Design review: a nanobody against an Intoshia linei zinc-finger protein

The target is the SPIN-DOC-like zinc-finger domain-containing protein of Intoshia linei, possibly one domain of it.

Target sequence: MGKRTFFNDEWTKKYGVVSQNDKALCIIDDCMQTLVRDSYVIKRHFQNSHHITKSDEVIGRQVKIYFDQLKSTINLQVEEEKNWKRIIETSLLLSIFSIFYLS

Starting nanobody, numbered sequentially rather than by an antibody scheme: QVQLVESGGGLVQAGGSLRLSCGASGTTSNPFGPGWYRQASGKQRELVASINTLLDTKYADSVKGRFTISRDNAKNTVYLQMNSLKPEDTAVYYCKAHFIVNPLIQEYWGQGTQVTVSS

Every structure and outcome here is a computed prediction, not a laboratory measurement.

Mutant 1. Judged against the starting design, our initial baseline, S29V confers about the same predicted binding. In CDR1, serine only grazes target Q69 and T73, whereas valine rests against T73. Binder F32 and I105 also gain contact with target I65 and Y66, respectively. The extra packing brings no clear benefit, and S29 stays.

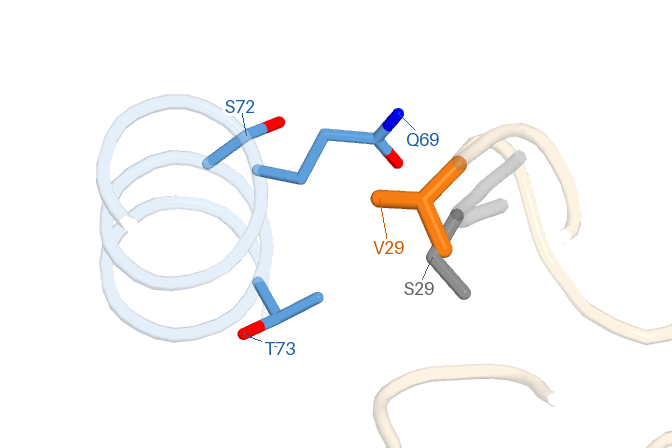
S29V beside target Q69, S72 and T73, with the old side chain gray, the new one orange and target residues blue. Only one of the repeated predictions is pictured each time, with dashes for its possible hydrogen bonds; the text follows the consensus of the predictions, so the two can differ.

Mutant 2. Compared with the baseline, the binder carrying L104H shows essentially unchanged predicted affinity. This CDR3 leucine lies against target Q20. Histidine keeps that contact and hydrogen-bonds to target N21, but the bond may only repay the cost of taking polar groups out of water. L104 stays.

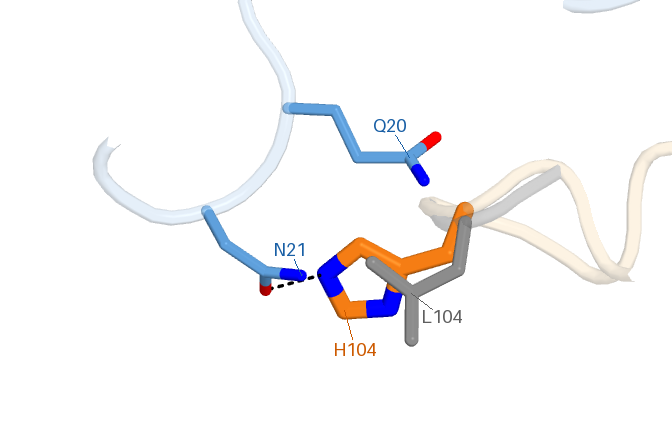
L104H with target Q20 and N21.

Mutant 3. G33D seems to hurt modelled binding badly. The backbone of this CDR1 glycine hydrogen-bonds to target D30. The mutant cannot be placed on the target with confidence, so its contacts are unknown. Adding bulk and negative charge beside target D29 and D30 is a plausible cause. G33 stays.

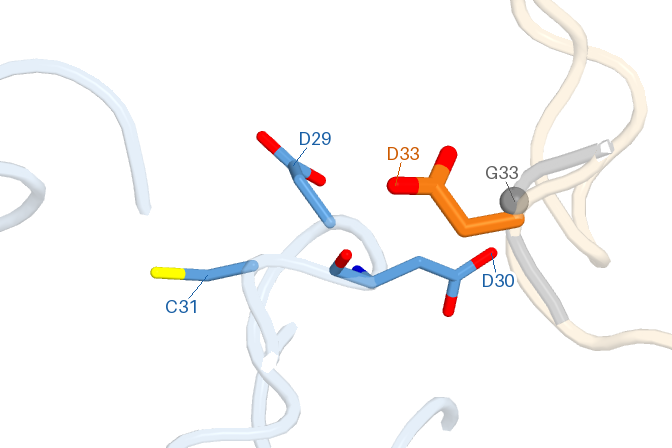
G33D laid onto the earlier design's pose, near target D29, D30 and C31.

Mutant 4. Against the baseline, L54H confers improved predicted binding. The CDR2 leucine leans on target R61 and Q62, while histidine both packs and hydrogen-bonds with Q62, suggesting that a polar ring suits this polar helix surface. The neighbors adjust too: binder N52 loses its bond to target D29 and settles against D30, and binder T53 trades contact with target I65 for another bond to D30. L54H enters the baseline.

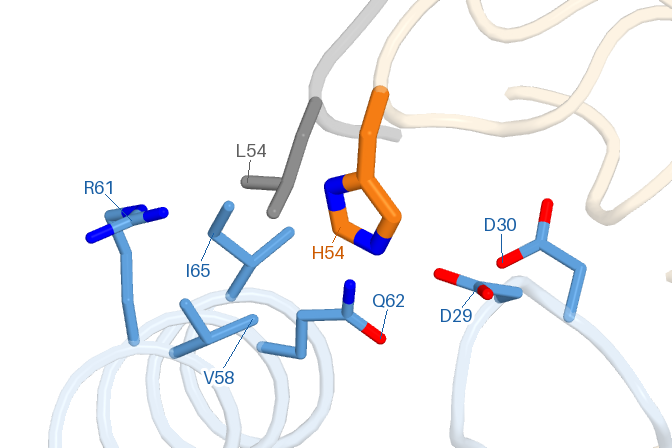
L54H among target D29, D30, V58, R61, Q62 and I65.

Mutant 5. The binder carrying N30H shows no real change in expected affinity from the baseline. The CDR1 asparagine bonds to target Q69 through its backbone. Histidine also bonds to Q69 and lies against it, while binder I100 loses touch with target Y66. These changes may simply cancel, and N30 stays.

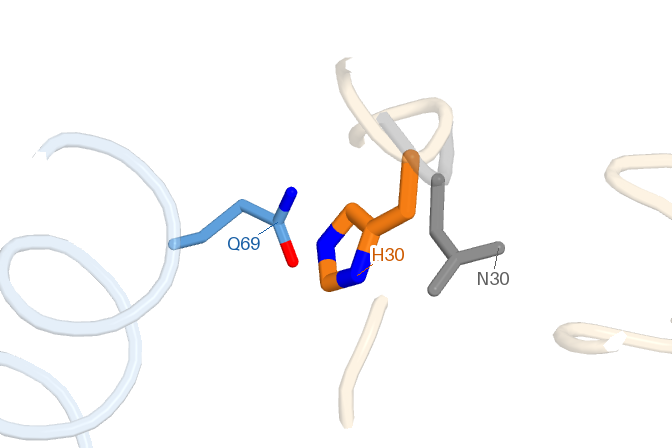
N30H with target Q69.

Mutant 6. T28F appears to help binding in the prediction. The CDR1 threonine reaches only target L76, but phenylalanine spreads across L76, Q77 and E80. Covering the leucine and the aliphatic stems of its helical neighbors probably outweighs the loss of two hydrogen bonds, from the binder N30 backbone to target Q69 and from binder N102 to target Q77. T28F joins L54H in the baseline.

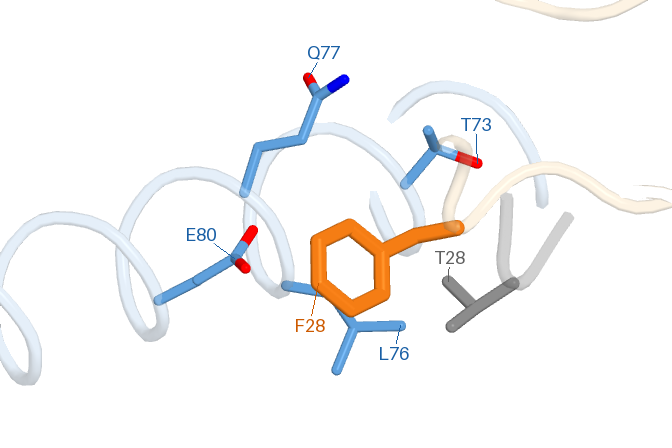
T28F alongside target T73, L76, Q77 and E80.

Mutant 7. Relative to the baseline, S29L confers diminished predicted binding. Leucine presses against target T73, which serine only brushes, and binder N102 recovers its bond to target Q77. However, binder F28 loses its hold on target L76, Q77 and E80. Valine was neutral here before F28 arrived, so the likely cost is displacement of that ring. S29 stays.

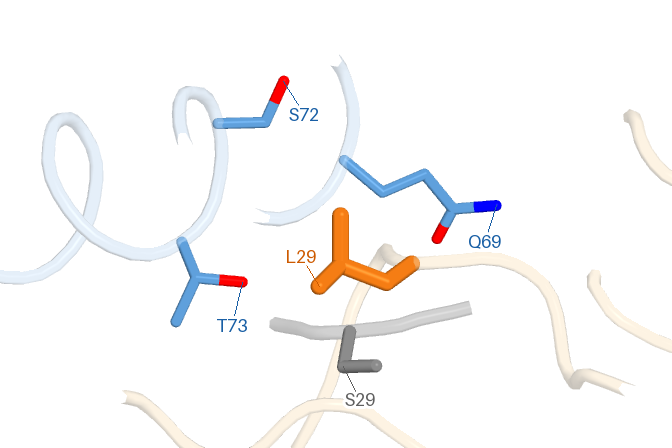
S29L near target Q69, S72 and T73.

Mutant 8. Compared with the baseline, the binder carrying N52I shows a large loss of predicted affinity. The CDR2 asparagine sits against target D29 and D30, and the mutant yields no reliable bound arrangement. A branched, nonpolar side chain probably fits poorly against two carboxylates that favor polar company. N52 stays.

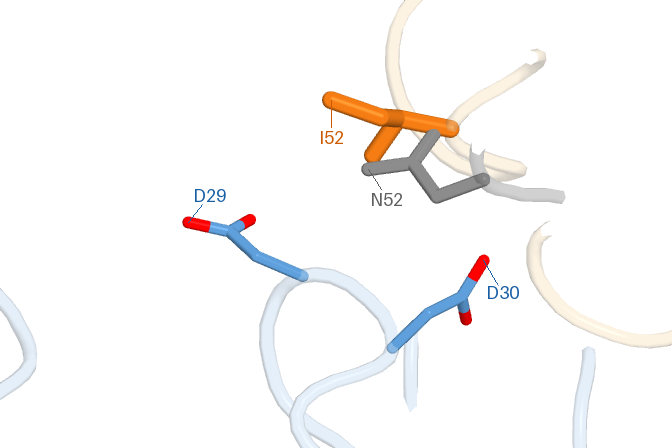
N52I beside target D29 and D30.

Mutant 9. L104P seems to matter little for computed binding. Proline contacts target Q20 just as leucine does, despite its more restricted backbone. Taken with the histidine result, this suggests a tolerant position in CDR3. The baseline keeps L104.

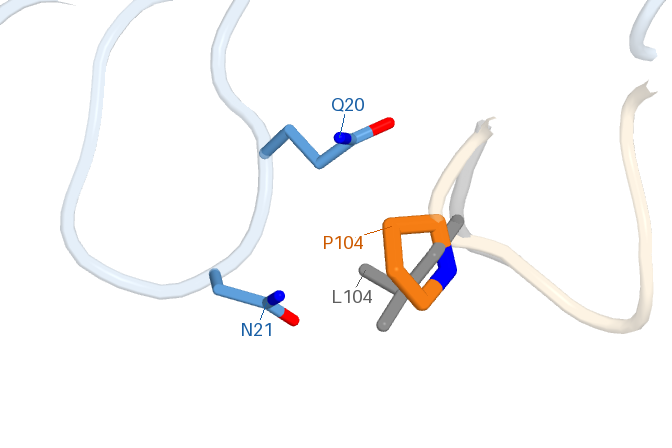
L104P with target Q20 and N21.

Mutant 10. Judged against the baseline, F32H confers weaker predicted binding. The CDR1 phenylalanine nestles among target D30, M32, Y66 and Q69. Histidine keeps the first two contacts and hydrogen-bonds to Q69, but no longer reaches Y66. Binder S29 moves against target T73. The methionine and tyrosine apparently favor the larger, nonpolar ring, so F32 stays.

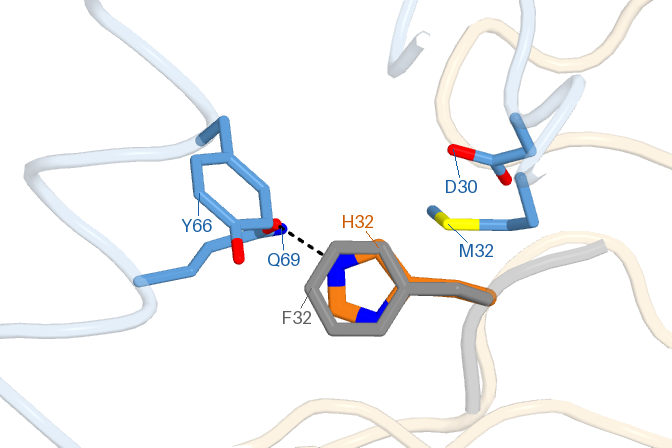
F32H among target D30, M32, Y66 and Q69.

Mutant 11. The binder carrying P103G shows a gain in predicted affinity over the baseline. Proline and glycine alike make only glancing contact with target Q20 and L70, so the contacts do not explain the gain. Glycine may let CDR3 adopt a less strained shape. The baseline becomes T28F/L54H/P103G.

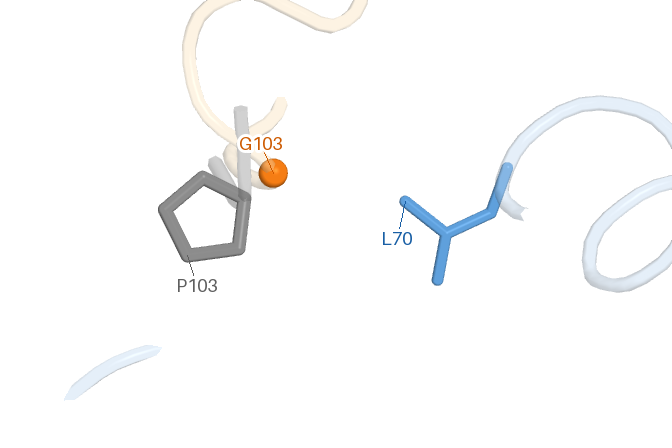
P103G near target L70.

Mutant 12. T53Q seems to hurt modelled binding. The CDR2 threonine bonds to target D30 through both backbone and side chain. Glutamine preserves both bonds, packs against D30 and adds a bond to target Q69, but binder H54 loses the contact it now has with target I65. That loss, or the cost of ordering a longer side chain, may outweigh the additions. T53 stays.

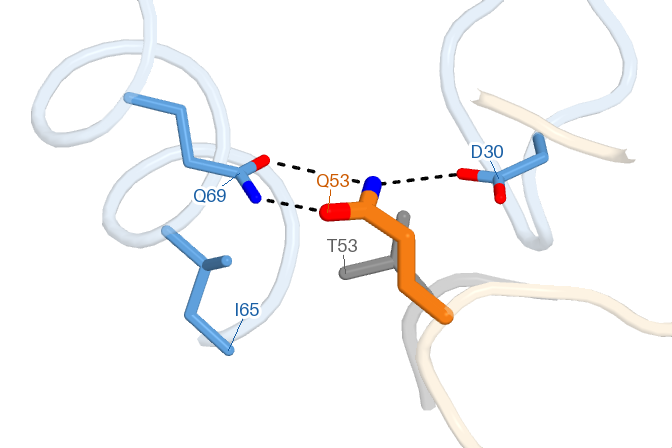
T53Q with target D30, I65 and Q69.

Mutant 13. Made again on the current baseline, G33D confers sharply diminished predicted binding. This time the mutant can be placed: its backbone still bonds to target D30, and the new aspartate lies against that same residue. Binder H54 also slips off target I65. Two acids pressed together support the earlier suspicion of repulsion, although crowding could contribute. G33 stays.

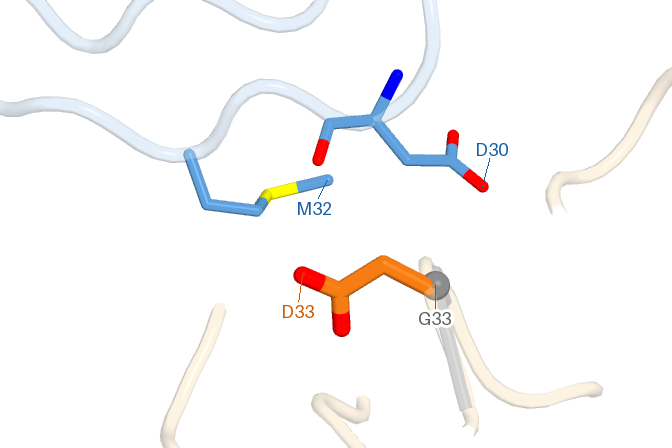
G33D beside target D30 and M32.

Mutant 14. Compared with the baseline, the binder carrying N52Y shows a large drop in expected affinity. Tyrosine leaves target D30, lies against D29, Q62 and I65, and bonds to the Q62 backbone. The pose shifts, bringing binder Y37 and S50 to target D30 and binder L55 to target R61. Meanwhile, binder F32 loses target D30 and M32, and binder G33 loses its backbone bond to D30. Together with the isoleucine result, this suggests that the site needs a compact polar residue. N52 stays.

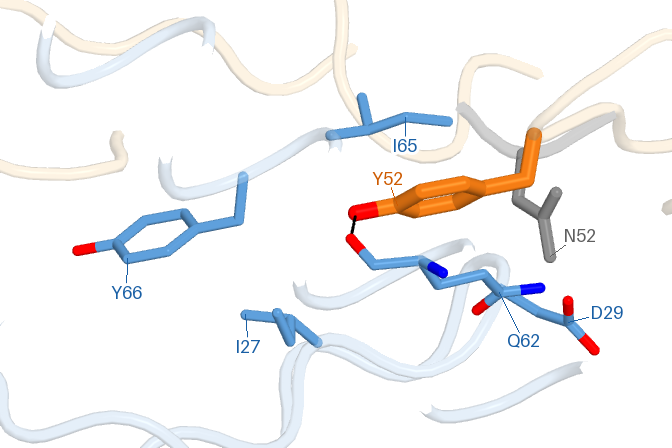
N52Y with the old binder laid onto the new pose, near target I27, D29, Q62, I65 and Y66.

Mutant 15. H54N appears to weaken binding in the prediction. Histidine bonds to target Q62 and covers Q62 and I65. Asparagine gives these up for a bond to target D29, while binder I100 regains target Y66. Since leucine also trails histidine, the advantage probably comes from combining packing with a bond to Q62. H54 stays.

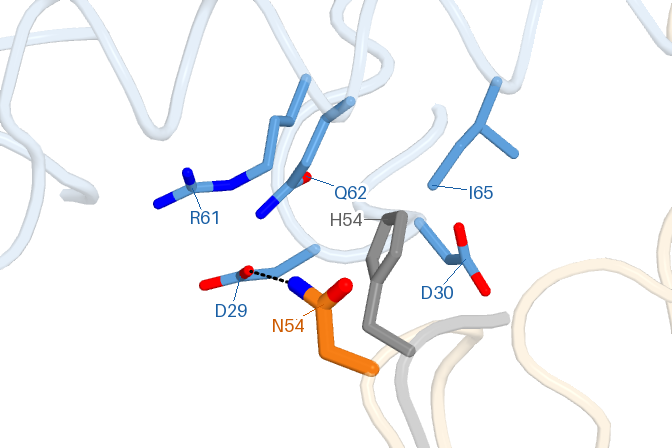
H54N among target D29, D30, R61, Q62 and I65.

Mutant 16. Against the baseline, H98F confers no appreciable change in predicted binding. Either ring at this CDR3 position rests on target M32, suggesting that histidine's polar atoms are not essential there. H98 stays.

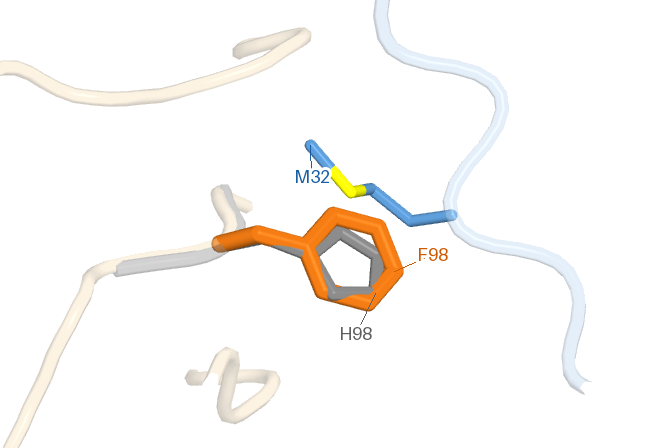
H98F with target M32.

The best design overall is T28F/L54H/P103G, predicted to bind far better than the start, with a confidently modelled interface.

Final sequence: QVQLVESGGGLVQAGGSLRLSCGASGTFSNPFGPGWYRQASGKQRELVASINTHLDTKYADSVKGRFTISRDNAKNTVYLQMNSLKPEDTAVYYCKAHFIVNGLIQEYWGQGTQVTVSS

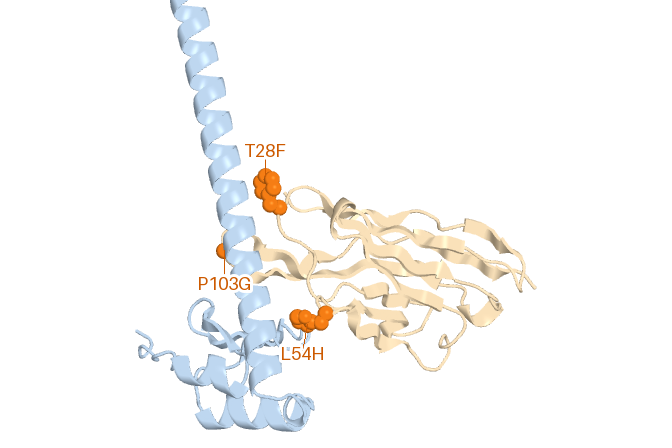
The whole final complex, with the target pale blue, the binder pale orange and the side chains that differ from the start as orange spheres.

The predictions favor a binder that fits closely around the target's acidic D29/D30 loop. That means glycine at binder position 33, compact polar N52, and T53 bonding to target D30 through backbone and side chain. They disfavor aspartate at 33, bulky or nonpolar residues at 52, and the longer glutamine at 53. Binder D56 remains close to the like-charged target D29 and is untested.

Along the target's helical surface, the predictions favor rings: binder F28 over T73, L76, Q77 and E80, binder H54 against Q62 and I65, and nonpolar binder F32 between Y66 and the D30/M32 patch. Binder position 29 is best left small beside F28. In CDR3, glycine is preferred to proline at 103, while 98 and 104 tolerate the swaps tried. Binder I100, on target Q69, L70 and T73, and binder I105, on target Q20, L25, M32 and Y66, also carry the interface, though neither is varied here. An extra hydrogen bond is no guarantee of better predicted binding, especially when existing packing is lost to make it.